The target was a bacterial cyclophilin-like domain-containing protein.

Target sequence: MDIRVTLDGRAVEADVNDSPAARDLATLLPLTLELRDFDGTERIGYPPRELTTEGAPAPVAARVGDIAYYVPWGNLALFHRDGPSASADLLVLGHIDAAPDRLAGAGRITIEAAS

Starting nanobody, numbered sequentially along the chain: QVQLVESGGGLVQPGGSLRLSCAASGSVNNIIIMGWYRQAPGEQRESVASMNSEGRKYYADSVKGRFTISRDNAKNTVALQMNSLKPEDTAVYYCHALQEIDLGILLYWGQGTQVTVSS

All structures and binding outcomes here came from computational prediction rather than experiment.

## Variant 1: positions 58 and 105

Threonine in place of the nanobody's Tyr58 and alanine in place of Ile105 were predicted to weaken binding sharply. Tyr58, in CDR2, had rested against target Val71 and Pro72. Ile105, in CDR3, had nestled among target Arg36, Phe38 and Ile44 while forming a backbone hydrogen bond with Asp37. Shrinking both probably removed too much nonpolar surface, and no reliable complex emerged.

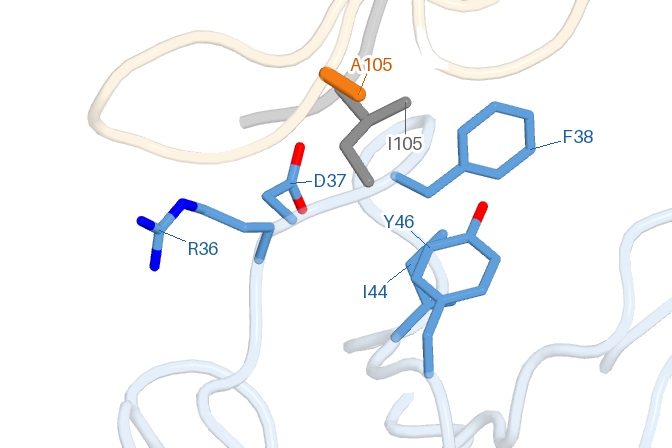
Alanine in place of Ile105, overlaid on the earlier pose near target Arg36, Phe38 and Ile44, with the old side chain gray, the new one orange and target residues blue. Only one of the repeated predictions is pictured each time, with dashes for its possible hydrogen bonds; some don't hold up in repeat predictions, and the text doesn't count them.

## Variant 2: positions 50, 58 and 107

Methionine in place of Ser50, valine in place of Tyr58 and tyrosine in place of Leu107 were expected to reduce affinity greatly. Ser50, in CDR2, had hydrogen-bonded to the backbone of target Pro72, which methionine's side chain cannot mimic. Leu107, in CDR3, had lain against target Phe38 and Trp73. No convincing pose remained.

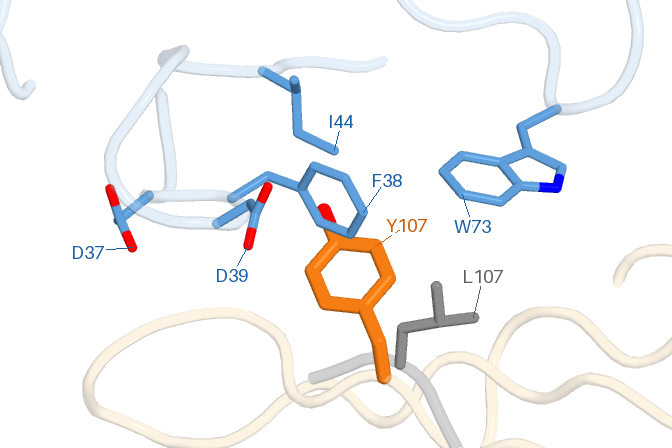
Tyrosine in place of Leu107, overlaid near target Phe38 and Trp73.

## Variant 3: positions 100 and 104

With methionine in place of Glu100 and leucine in place of Gly104, both in CDR3, predicted binding weakened severely. Glu100 had formed a salt bridge with target Arg36, while Gly104 only grazed Arg36 and Asp37. Losing the charge pair may explain the uncertain placement.

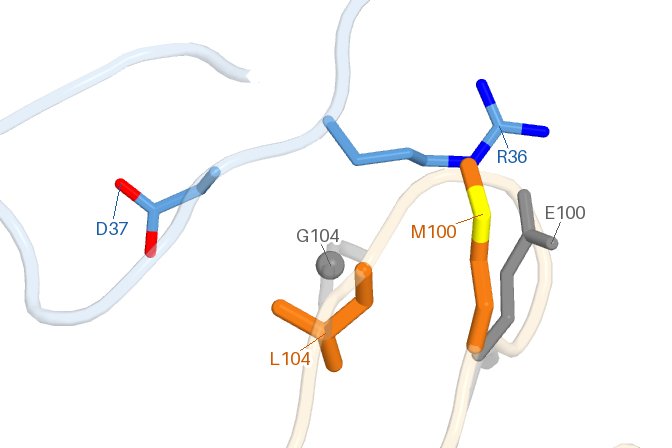
Methionine at 100 and leucine at 104, overlaid near target Arg36 and Asp37.

## Variant 4: positions 98, 104 and 105

Phenylalanine in place of Leu98, glutamate in place of Gly104 and glycine in place of Ile105 were expected to reduce affinity steeply. In CDR3, Phe98 kept leucine's contact with target Trp73 and added Phe38 and Ile44. But Glu104 found no stable partner, and Gly105 merely brushed target Asp37. The nanobody's Ile32 and Ile33 also left target Tyr46, and its His96 lost a hydrogen bond to target Trp73. The extra ring apparently could not offset these losses.

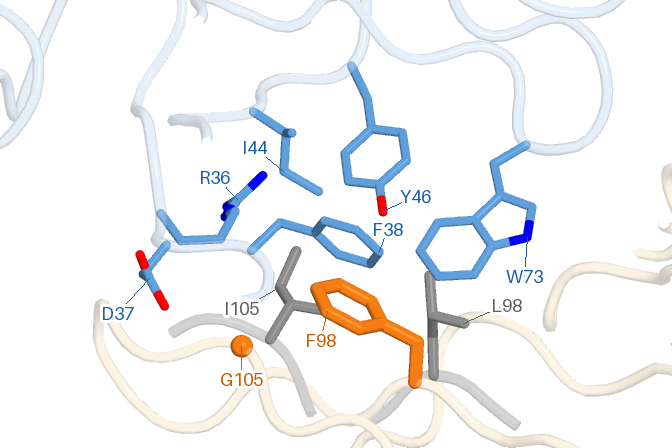
Phenylalanine at 98 and glycine at 105 near target Phe38, Ile44 and Trp73.

## Variant 5: positions 98, 105 and 107

A large drop in predicted affinity followed methionine in place of Leu98, leucine in place of Ile105 and proline in place of Leu107. The original trio had covered target Phe38, Ile44 and Trp73. The replacements were nonpolar too, yet gave no trustworthy pose. Shape may matter here, and proline also constrains the backbone.

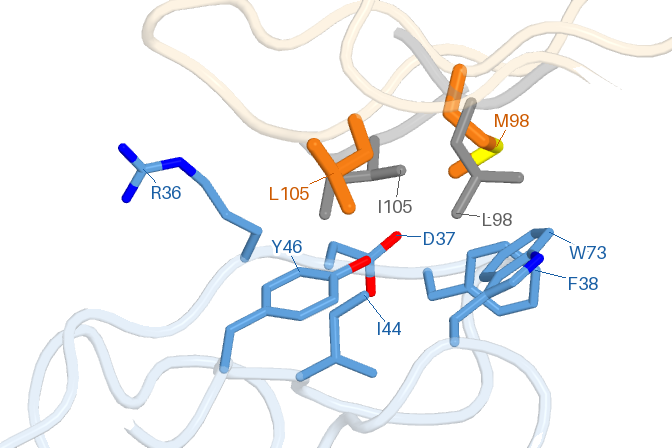
Leucine at 105 and methionine at 98 near target Phe38, Ile44 and Trp73.

## Variant 6: positions 33, 58 and 107

Leucine in place of Ile33, asparagine in place of Tyr58 and glutamine in place of Leu107 were predicted to weaken binding greatly. Ile33, in CDR1, had touched target Tyr46 and Trp73. The other two mutations put polar amides at hydrophobic contacts, a plausible reason the pose became unreliable.

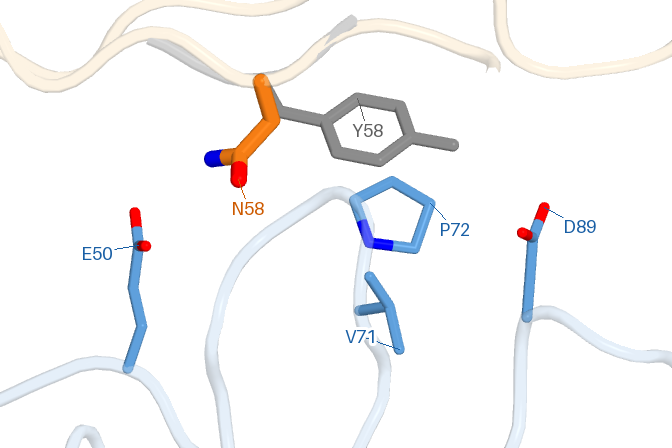
Asparagine in place of Tyr58, overlaid near target Val71 and Pro72.

## Variant 7: positions 96 and 104

Lysine in place of His96 and tryptophan in place of Gly104 were expected to reduce affinity drastically. His96, in CDR3, had both leaned on and hydrogen-bonded to target Trp73. A flexible, charged lysine may have replaced that ring poorly, though without a dependable complex the cause stayed open.

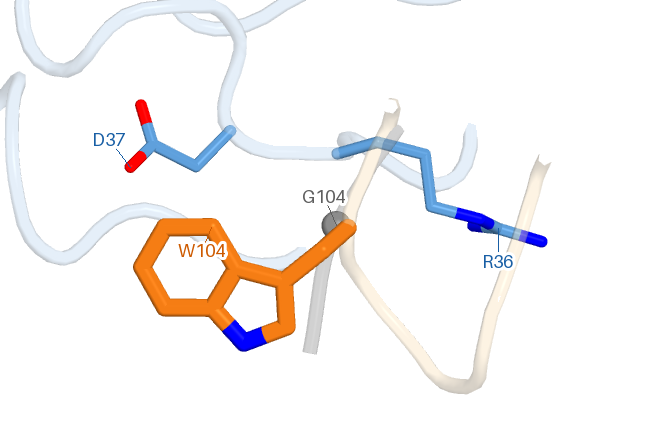
Tryptophan in place of Gly104 near target Arg36 and Asp37.

## Variant 8: positions 50 and 107

Predicted binding was much weaker with aspartate in place of Ser50 and phenylalanine in place of Leu107. Aspartate is normally charged and cannot donate a hydrogen bond as serine can, while phenylalanine may have crowded target Phe38 and Trp73. The nanobody found no clear position.

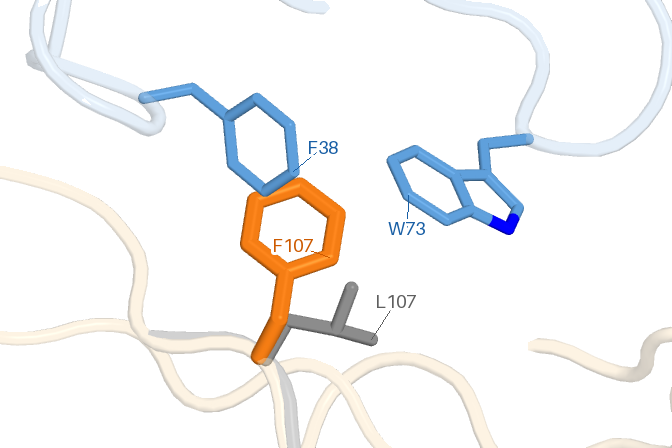
Phenylalanine in place of Leu107, overlaid near target Phe38 and Trp73.

## Variant 9: positions 56 and 58

Aspartate in place of Arg56 and tryptophan in place of Tyr58 were predicted to weaken binding sharply. Arg56, in CDR2, had lain against target Glu50 and formed a salt bridge with it. Aspartate could repel that partner, and the larger ring at 58 may have fitted poorly. No credible pose resulted.

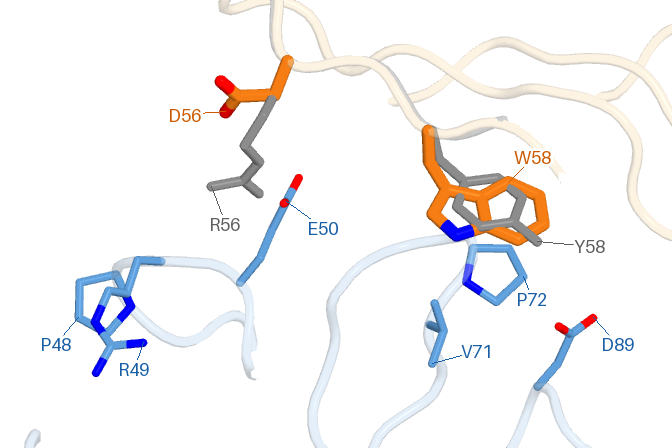
Aspartate at 56 and tryptophan at 58, overlaid near target Glu50, Val71 and Pro72.

## Variant 10: positions 56 and 101

Alanine in place of Arg56 and tryptophan in place of Ile101 were expected to reduce affinity greatly. Ile101, in CDR3, had only skimmed target Arg36. Alanine offered neither charge nor reach toward target Glu50, perhaps explaining why the docking became uncertain.

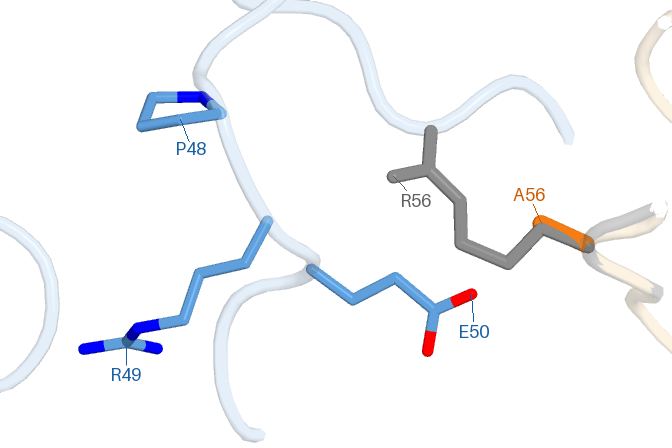
Alanine in place of Arg56, overlaid near target Glu50.

## Variant 11: positions 33, 98 and 105

Serine in place of Ile33, phenylalanine in place of Leu98 and valine in place of Ile105 brought a steep fall in predicted affinity. Serine and valine left less nonpolar surface for target Tyr46, Trp73 and Phe38, which may be why no firm pose appeared.

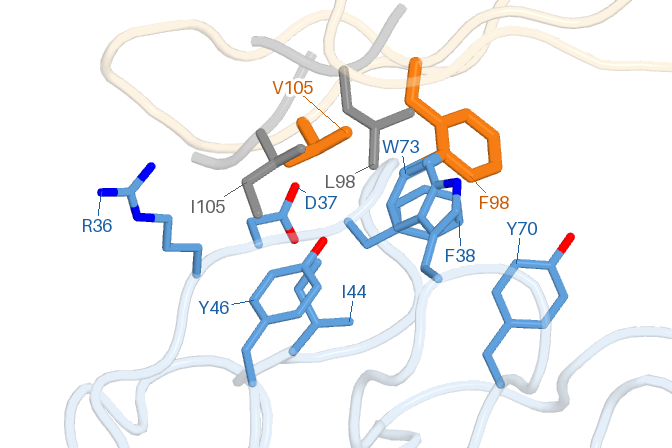
Valine at 105 and phenylalanine at 98 near target Phe38, Ile44 and Trp73.

## Variant 12: positions 100 and 104

Tryptophan in place of Glu100 and serine in place of Gly104 were predicted to weaken binding severely. As in variant 3, the acid facing target Arg36 was gone and the pose was doubtful. Both variants also changed Gly104, so neither isolated the salt bridge.

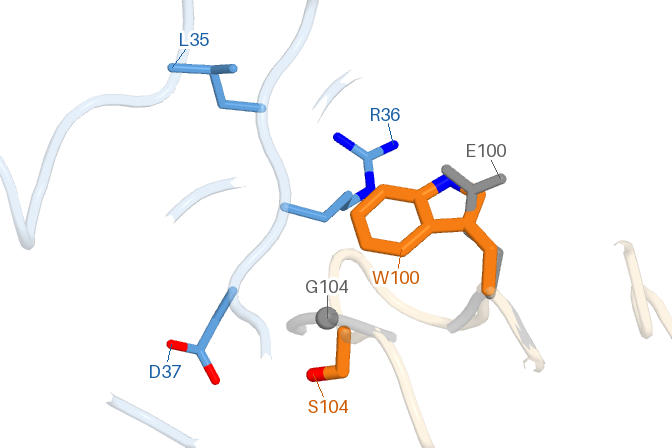
Tryptophan at 100 and serine at 104, overlaid near target Arg36 and Asp37.

## Variant 13: positions 33, 58 and 103

Expected affinity fell heavily with phenylalanine in place of Ile33, valine in place of Tyr58 and tyrosine in place of Leu103. Leu103, in CDR3, had scarcely reached target Asp37. The complex was unresolved, but the ring over target Val71 and Pro72 was again a suspect loss.

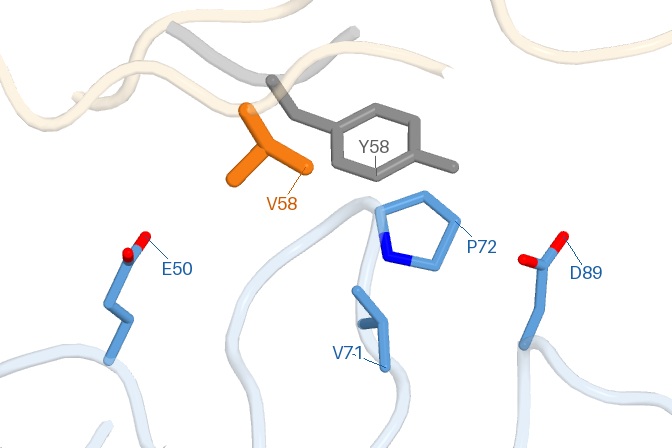
Valine in place of Tyr58 near target Val71 and Pro72.

## Variant 14: positions 56, 58 and 102

Valine in place of Arg56, asparagine in place of Tyr58 and threonine in place of Asp102 were expected to reduce affinity sharply. Asp102, in CDR3, had made only glancing contact with target Arg36. Shortening both CDR2 side chains seemed the likelier reason no reliable pose formed.

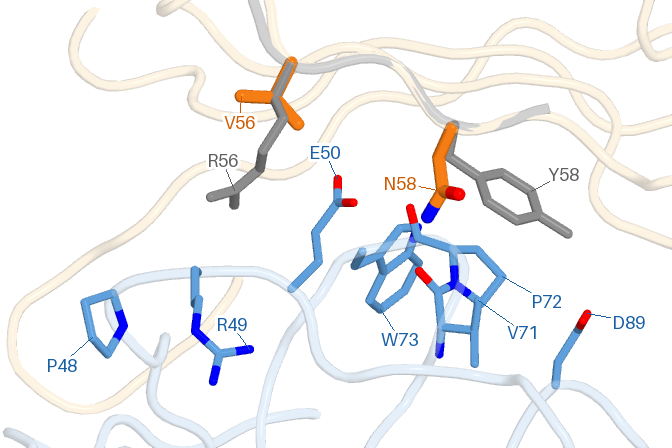
Valine at 56 and asparagine at 58, overlaid near target Glu50, Val71 and Pro72.

## Variant 15: positions 56, 58 and 103

Tryptophan in place of Arg56, phenylalanine in place of Tyr58 and threonine in place of Leu103 were predicted to strengthen binding, making this the current lead. Trp56 gave up the salt bridge but spread across target Glu50, Pro72, Trp73 and Gly74. Phe58 kept tyrosine's contacts, and Thr103 still only brushed target Asp37. Although the nanobody's Ile33 loosened from target Tyr46, the broad tryptophan ring plausibly compensated, as the short residues tried at 56 could not.

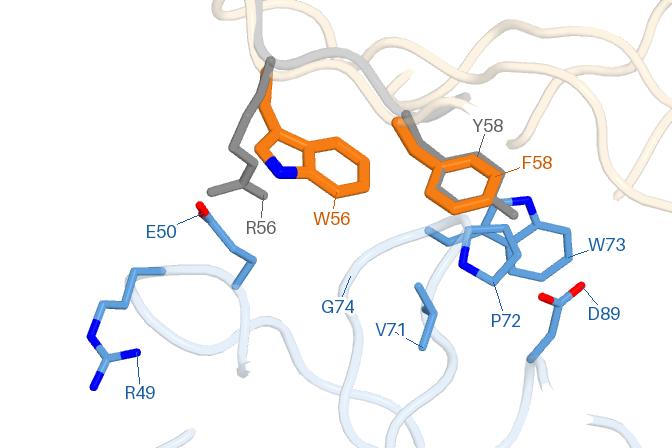
Tryptophan at 56 and phenylalanine at 58 near target Glu50, Val71, Pro72 and Trp73.

## Variant 16: positions 102 and 104

Added to the current lead, glutamate in place of Asp102 and aspartate in place of Gly104 were expected to enhance affinity, and both were kept. Position 102, previously without a stable contact, gained a backbone hydrogen bond to target Arg36. The nanobody's Thr103 also paired with the backbone of target Asp37. Asp104 sat near that same acid, normally an unfavorable arrangement, so better backbone pairing along the target strand may have outweighed the repulsion.

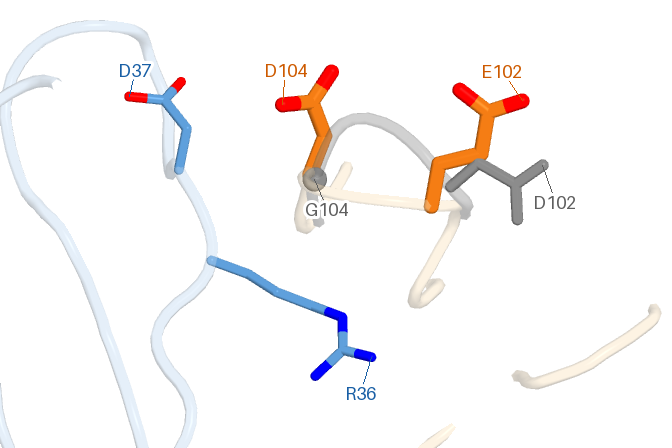
Glutamate at 102 and aspartate at 104 near target Arg36 and Asp37.

## Variant 17: positions 58 and 102

Valine in place of Phe58 and tryptophan in place of Glu102 were predicted to weaken binding greatly relative to the current lead. Valine removed the ring covering target Val71 and Pro72, and tryptophan may have disturbed the new bond to target Arg36. The pose became unreliable.

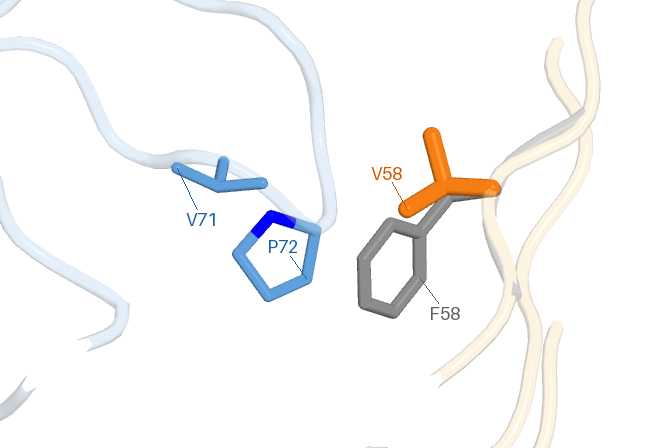
Valine in place of Phe58, overlaid near target Val71 and Pro72.

## Variant 18: positions 33 and 58

Predicted binding strengthened with leucine in place of Ile33 and tyrosine in place of Phe58, and this became the current lead. Leu33 settled against target Trp73, which isoleucine by then only grazed, while Tyr58 kept phenylalanine's contacts. The nanobody's framework Tyr37 gained a hydrogen bond to target Trp73 as His96 lost its own. A snugger fit around that ring may explain the gain. Leu33 had also appeared in variant 6, whose other mutations now looked more responsible for that result.

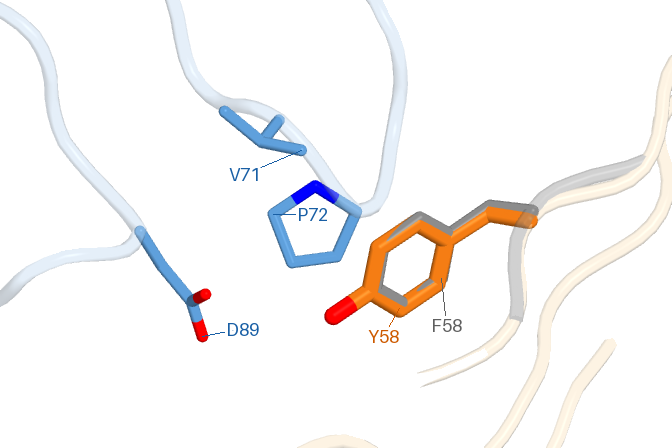
Tyrosine in place of Phe58 near target Val71, Pro72 and Asp89.

## Variant 19: positions 104 and 105

Tryptophan in place of Asp104 and histidine in place of Ile105 were expected to reduce affinity against the current lead. Trp104 removed the like-charge pairing and rested on target Asp37 and Gly40. His105 kept the backbone bond and hydrogen-bonded to target Tyr46 but left Phe38, which the nanobody's Leu98 picked up. The added contacts did not explain the decline, though polar histidine may have suited this site less than isoleucine.

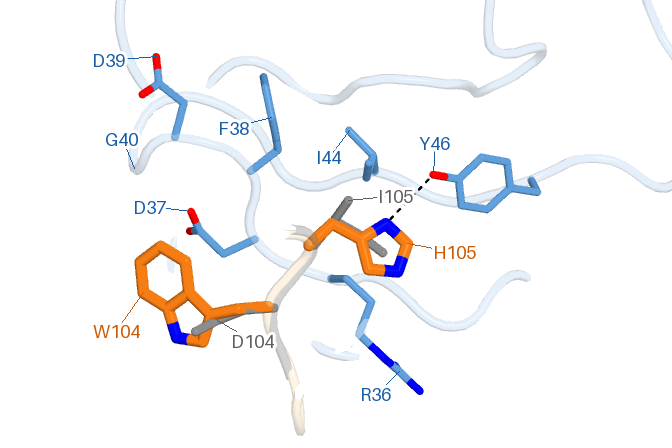
Tryptophan at 104 and histidine at 105 near target Asp37, Phe38 and Tyr46.

## What this target wants

Variant 18 was the best design, with a confidently modelled interface and far stronger predicted binding than the start. It carried Leu33, Trp56, Glu102, Thr103 and Asp104.

Final sequence: QVQLVESGGGLVQPGGSLRLSCAASGSVNNIILMGWYRQAPGEQRESVASMNSEGWKYYADSVKGRFTISRDNAKNTVALQMNSLKPEDTAVYYCHALQEIETDILLYWGQGTQVTVSS

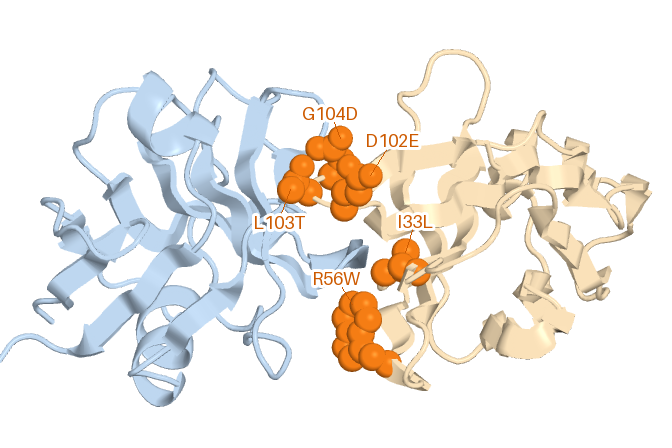
The final complex, with the target pale blue, the nanobody pale orange and side chains differing from the start as orange spheres.

The predictions favored close coverage of the target's helical Val71, Pro72 and Trp73. On the nanobody, that meant tryptophan at 56, tyrosine or phenylalanine at 58, and Leu33, His96, Leu98 and Leu107 around the target tryptophan. Ile32 covered target Tyr46, while Tyr37, Ser47 and Ser50 supplied hydrogen bonds to target Tyr70 and Trp73, Asp89, and the Pro72 backbone, respectively.

Along the target strand from Arg36 to Phe38, they favored an acid at nanobody position 100, backbone hydrogen bonds from 102, 103 and 105, and isoleucine at 105 against target Phe38 and Ile44.

The predictions argued against short side chains at 56 or 58, losing the acid at 100, and replacing Ser50, His96, Leu98, Ile105 or Leu107. Because every variant combined mutations, these preferences remained inferences rather than isolated effects.